User: An exposed phenylalanine sits on a strand of this target, an archaeal inosine-5'-monophosphate dehydrogenase. How does the starting nanobody meet it?

Target: METGVKAGDCMRRSLVTISEDASMYEAARVMTEAKVGGLLVTDSKKKIYAIMTDDDIVRKAVATKKMDLKVKDIASKPLVGVSASADINEAAKLMGQKNIKRLAVFDAGKIVGIMSERDIVRISPSLYDLIAEKEHLKQ

Starting nanobody: QVQLVESGGGLVQAGGSLRLSCAASGFSDDVLFMYWYRQAPGKEREWVAAILVDSDFTEYADSVKGRFTISRDNAKNTVYLQMNSLKPEDTAVYYCYVDDDGDYWGQGTQVTVSA

Structure prediction before any mutation:
């Protein structure tokens, strides 16, 4: 069921980035200061090519005691996202299907933002049930 | 170095189909998308389609949605553009493109659609 709200209208436009060569500690500090759970990963030319999340830090570095890893070593792959022109119900379905809480938003082959579960729920609380129901069914 | 080599262009009648190929090599893990662009005579180069590397995610310009399909064969490192229901306004030189710490373009392949 379409909501009429596009991913591009819902997403965070203020892009919070982190260098691929940054440490886990630097990434966590940036997340804390910017109050975000996901960062856009940049290469040496500041080109955005991946997303890294707080969950990546917990699962891939802290839980495994590999705190010397760099951002590029734990960034989320493959990258999952939706078109900026997609309805937010499509974003919610994708989050449920992939069991993820953050998506890239693309426009004409470029990352233009990040959308989180919280961004969707703030606009349409009923879509939380769609995200949560899919997660429940996969258990 | 990034190397892009297009093939598969030609002359086709309106309503027909062509499949373009782009053999791609030498790009880094930082490459996010591979693209098709086209340039008609006297016009600016325009975006046609993009595919996210190592993903099924694709995007298309409005003018080609439903008619063109971009795909990738990871084993051969080749990107394809299947063009169906071709129209004379699709006549252009088609380019494969990658941004890998700089712009890399293939040589282009001519597609000509006759009425």
């Amino acid at each position: 069921m379409e909501t009429g709200v596009k991913a591009g209208d819902c997403m965070r436009r203020s892009l919070v980035t982190i260098s691929e060569d940054a440490s886990m500690y630097e990434a966590a500090r940036v997340m804390t200061e910017a109050k975000v759970g996901g960062l856009l990963v940049t290469d040496s030319k500041k080109k955005i090519y991946a997303i890294m999340t707080d969950d990546d830090i917990v699962r891939k570095a802290v839980a495994t005691k590999k705190m010397d890893l760099k951002v590029k070593d734990i960034a989320s792959k493959p990258l999952v996202g939706v078109s900026a022109s997609a309805d937010i119900n499509e974003a919610a379905k994708l989050m449920g299907q992939k069991n993820i809480k953050r998506l890239a938003v693309f426009d004409a082959g470029k990352i233009v933002g990040i959308m989180s579960e919280r961004d969707i729920v703030r606009i349409s609380p009923s879509l939380y049930d769609l995200i949560a129901e899919k997660e429940h069914l996969k258990q | 170095q990034v190397q892009l080599v297009e093939s598969g262009g030609g002359l086709v009648q309106a309503g027909g189909s062509l499949r373009l190929s782009c053999a791609a090599s030498g790009f880094s893990d930082d490459v996010l998308f591979m693209y098709w662009y086209r340039q008609a005579p006297g016009k600016e180069r325009e975006w046609v389609a993009a595919i996210l590397v190592d993903s099924d995610f694709t995007e298309y310009a409005d003018s080609v949605k439903g008619r063109f399909t971009i795909s990738r064969d990871n084993a051969k490192n080749t990107v394809y553009l299947q063009m169906n229901s071709l129209k004379p306004e699709d006549t252009a030189v088609y380019y494969c493109y990658v941004d890998d710490d700089g712009d890399y373009w293939g040589q282009g392949t001519q597609v000509t659609v006759s009425a």

Expert: That is the target's F106, contacted by the binder's F33, L52, F57 and E59. Numbering runs sequentially along each chain, without an antibody scheme. The structures and outcomes here all come from computational prediction, not from experiment. Each variant is compared with the baseline, the best design so far.

User: What does L32V in the binder's CDR1 do?

Expert: The modelled interface deteriorates. L32 rests against the target's Y49, L79 and I111, and the valine variant cannot be placed reliably. The shorter side chain probably falls short of this hydrophobic patch.

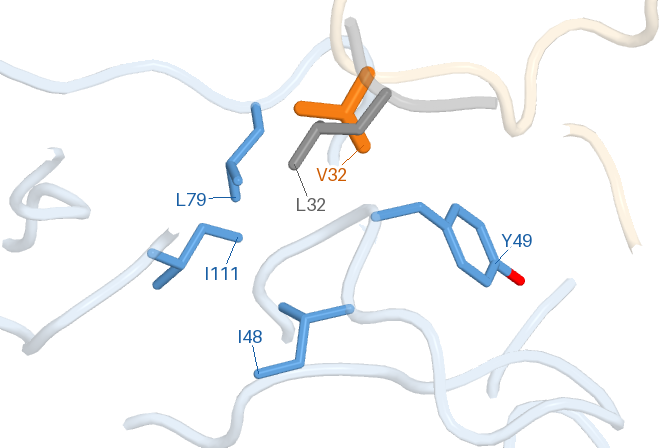
L32V beside target I48, Y49, L79 and I111, with the old side chain gray, the new one orange and target residues blue. Throughout, dashed lines are the polar contacts of just the one model drawn; only those that persist from model to model count as bonds in the text.

User: And E59T, in CDR2?

Expert: It is expected to hurt badly. E59 hydrogen-bonds to the target's S83 and the backbone of A108 and G109, despite the like charge of nearby D107. With threonine, the binder's position is uncertain, perhaps because those bonds need glutamate's reach.

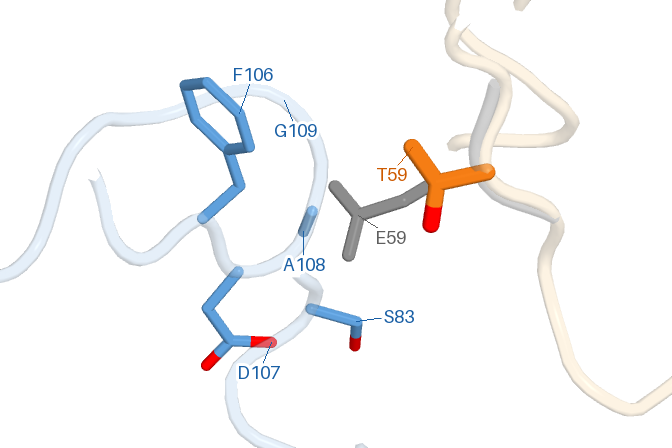
E59T, laid onto the earlier design's pose, with target S83, F106, D107, A108 and G109.

User: How about L52M, in the same loop?

Expert: The modelled interface is about as good as before. Methionine covers the target's L79 and F106 as leucine does, although the binder's L32 loses touch with target I111. Either hydrophobic side chain seems to suit, and the baseline keeps leucine.

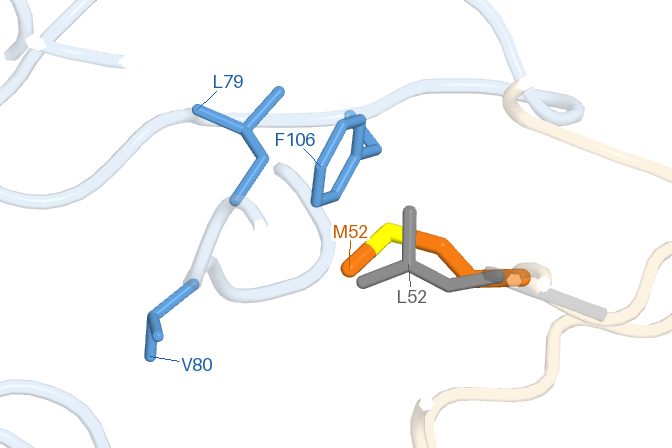
L52M with target L79, V80 and F106.

User: What happens with D30Y in CDR1?

Expert: This variant is predicted to bind more tightly and becomes the baseline. Aspartate puts a negative charge beside the target's D43. Tyrosine lies against the target's E20, D43 and Y49 and hydrogen-bonds to E20, so relieved repulsion and added contact may both contribute.

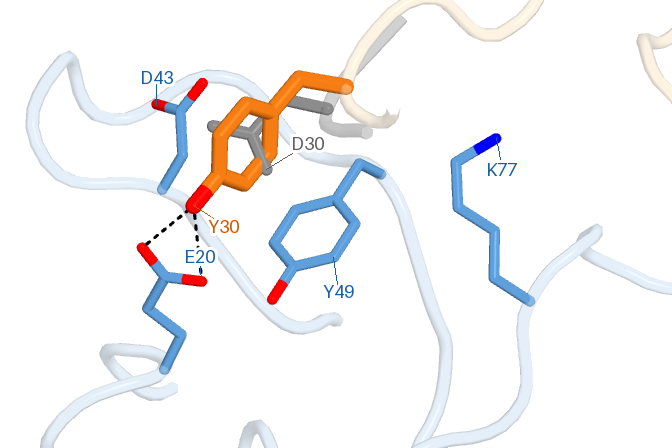
D30Y with target E20, D43, Y49 and K77.

User: What about D100Y, in CDR3?

Expert: The modelled interface deteriorates. D100 only grazes the target's K47. The tyrosine variant makes a backbone hydrogen bond there, but the binder's Y30 loses target E20 and D43, which may outweigh it.

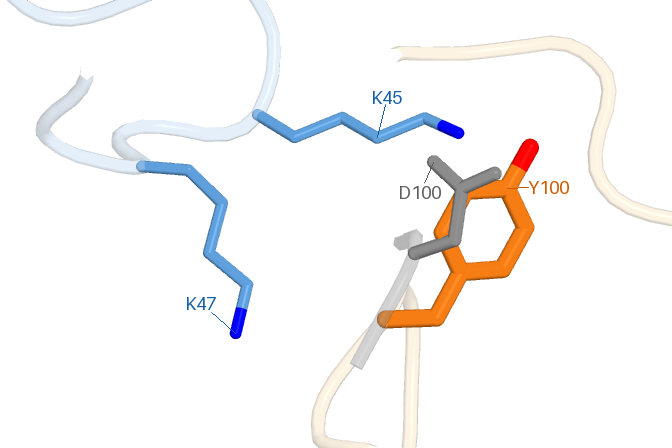
D100Y with target K45 and K47.

User: And D100W?

Expert: Predicted binding is weaker here too. Tryptophan merely brushes the target's K47, and Y30 loses the same partners. Both aromatics seem to unsettle CDR1, and both remove a negative charge near that lysine.

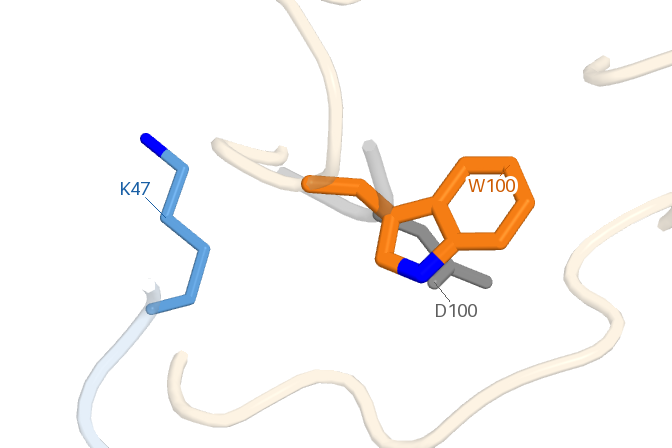
D100W with target K47.

User: What does V53P do in CDR2?

Expert: The modelled interface deteriorates sharply. Both residues hardly reach the target's P78, but the binder's L32 now loses target Y49, and L52 loses target L79. Proline's rigid backbone may distort the loop and shift these side chains.

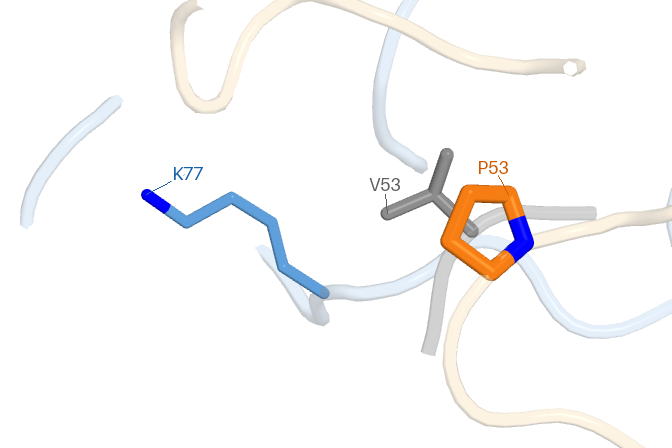
V53P with target K77.

User: How does M34R in CDR1 fare?

Expert: It is expected to hurt. Neither side chain keeps contact with the target, yet the binder's L52 comes away from target L79. This position usually faces the nanobody's core, where a charge could disturb loop support.

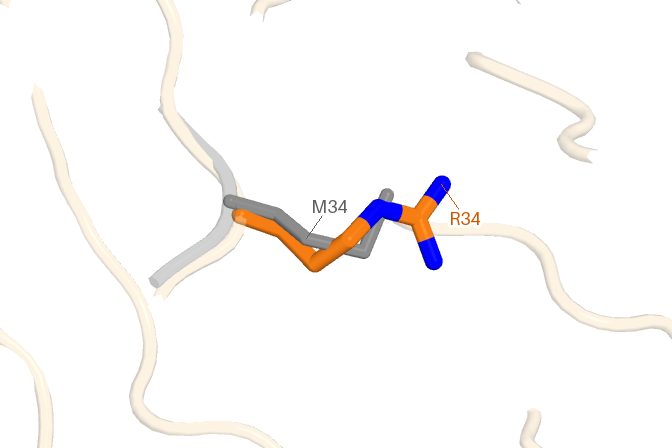
M34R, with no target residue close enough to draw.

User: And D56G in CDR2?

Expert: The variant is predicted to bind more weakly. Neither residue has a lasting contact with the target, so the contacts offer no explanation. Glycine might make the loop too flexible.

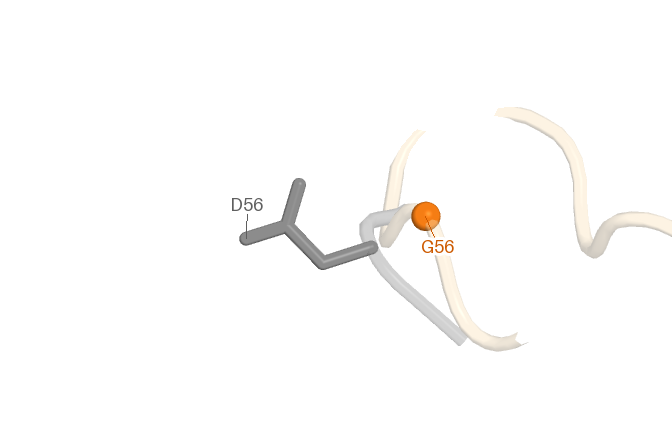
D56G, with no target residue near enough to show.

User: What about its neighbor, F57I?

Expert: This is expected to hurt severely. The baseline's F57 spreads over the target's G81, V82, S83 and F106, while the isoleucine variant has no dependable docking position. A flat ring probably covers these strands better than a branched chain.

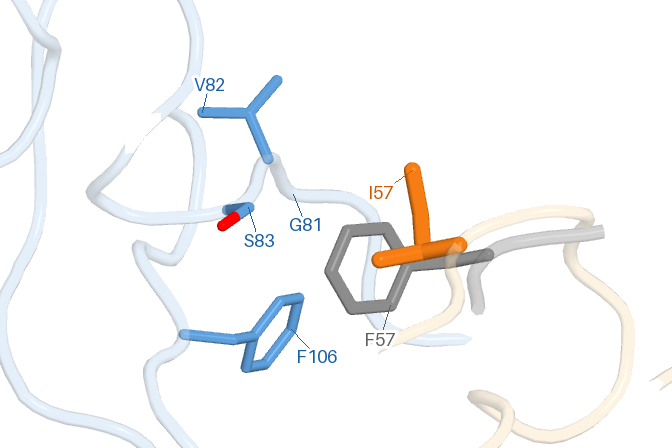
F57I with target G81, V82, S83 and F106.

User: What comes of D54M, also in CDR2?

Expert: Predicted binding is far weaker, and the binder's placement becomes uncertain. D54 only skims the target's P78, which hardly explains so large an effect. Aspartate may help shape the loop's turn.

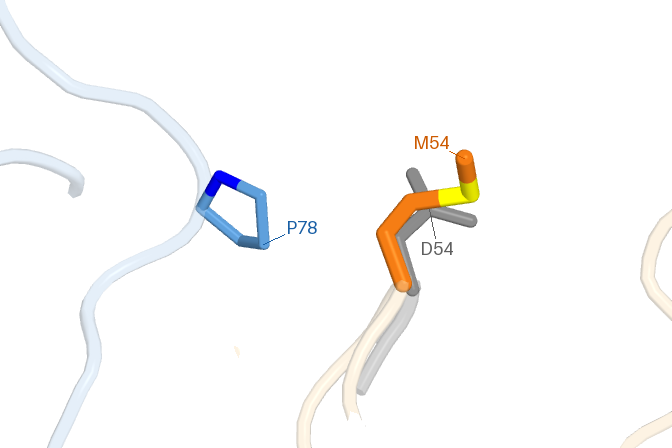
D54M with target P78.

User: And Y35L, at the end of CDR1?

Expert: The modelled interface improves, and this edit joins D30Y in the baseline. Y35 touches the target's G109 and hydrogen-bonds to its backbone, whereas leucine only brushes A108 and G109. The binder's E59 also loses its contact with target F106 and its bond to G109. These losses don't explain the gain, though a smaller side chain might let the target's loop settle more comfortably.

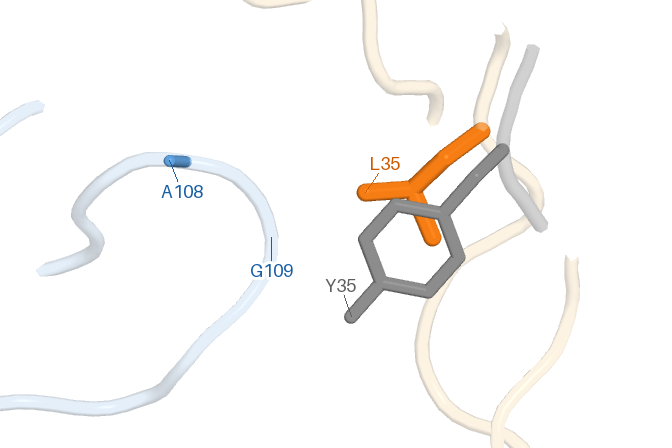
Y35L with target A108 and G109.

User: What does V31Y do in that loop?

Expert: It is expected to hurt a great deal. Valine grazes the target's K47, while tyrosine finds no stable partner, and neighboring Y30 loses target E20. The larger residue may reposition CDR1.

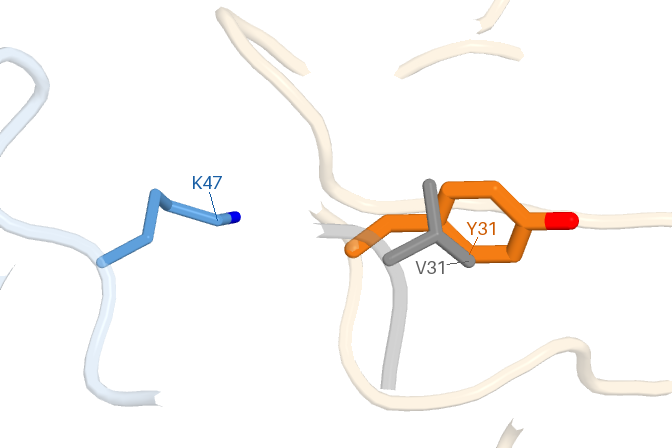
V31Y with target K47.

User: How about L32A?

Expert: The modelled interface deteriorates greatly. Alanine gives up leucine's contacts with the target's Y49, L79 and I111, and Y30 parts from target E20. As with valine, the side chain appears too short.

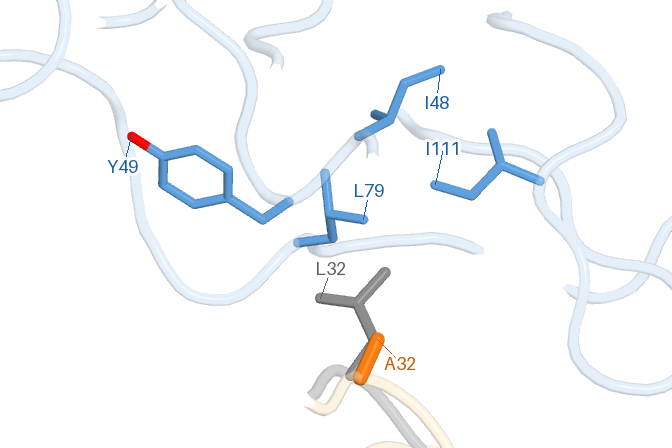
L32A with target I48, Y49, L79 and I111.

User: And F33M beside it?

Expert: This variant is predicted to bind much more weakly. Methionine retains phenylalanine's contacts with the target's F106 and G109, and E59 regains its bond to the G109 backbone, but Y30 loses target E20 and D43. The rigid ring may help hold CDR1 in place.

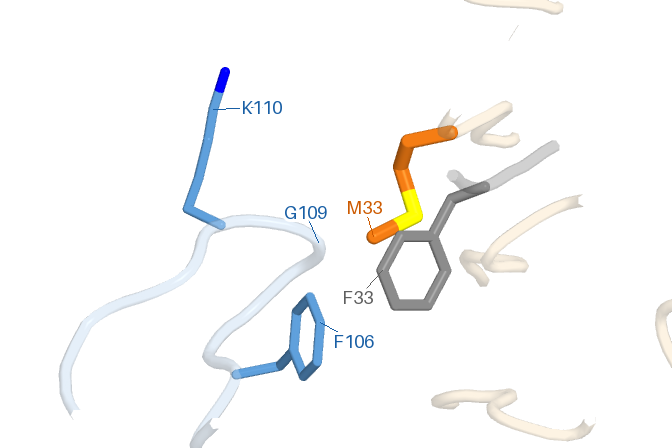
F33M with target F106, G109 and K110.

User: What happens with V31E?

Expert: The modelled interface deteriorates steeply. Like valine, glutamate only skims the target's K47. The binder's D100 gains a salt bridge to that lysine, but Y30 again loses target E20. Together with V31Y, this suggests that compact valine suits the loop's shape.

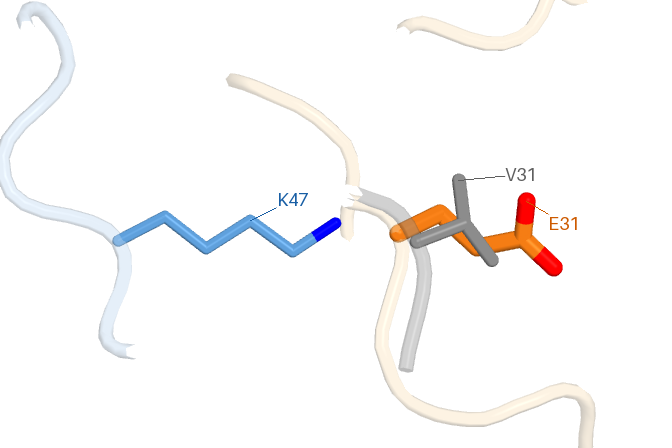
V31E with target K47.

User: Which design comes out best overall?

Expert: The one carrying D30Y and Y35L. It is predicted to bind far more tightly than the start, with moderate confidence in the modelled interface.

Final nanobody: QVQLVESGGGLVQAGGSLRLSCAASGFSDYVLFMLWYRQAPGKEREWVAAILVDSDFTEYADSVKGRFTISRDNAKNTVYLQMNSLKPEDTAVYYCYVDDDGDYWGQGTQVTVSA

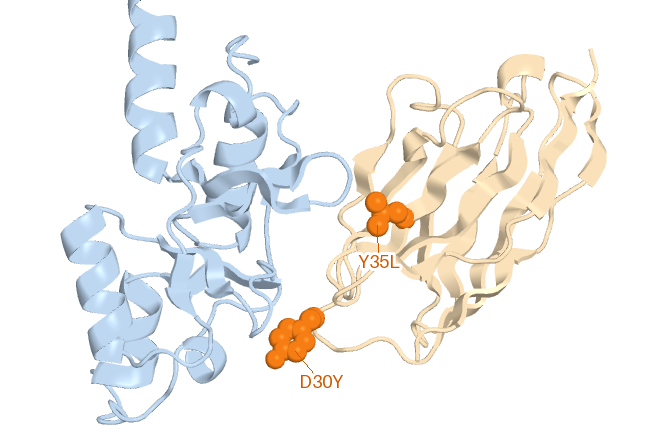
The whole final complex, with the target pale blue, the binder pale orange and the side chains that differ from the start as orange spheres.

User: So what does this target want from a binder?

Expert: The predictions favor hydrophobic cover for its strands and neighboring L79. That means leucine at binder position 32 for target Y49, L79 and I111, phenylalanines at 33 and 57 around target F106, and leucine or methionine at 52.

At the polar margins, they favor tyrosine at 30, beside the target's acidic E20 and D43, and glutamate at 59, reaching target S83 and the A108 backbone. Leucine does better than tyrosine at 35. The binder's W47, D99 and D101 also meet the target, at A108, K47 and K45 respectively, but no variant tests them.

The predictions argue against shortening L32 or E59, removing the rings at 33 and 57, or putting large aromatics at 100. They also favor keeping the binder's V31, M34, V53, D54 and D56, which make little or no contact but may support the loops. A new bond elsewhere is best avoided when it comes with Y30 pulling away from target E20.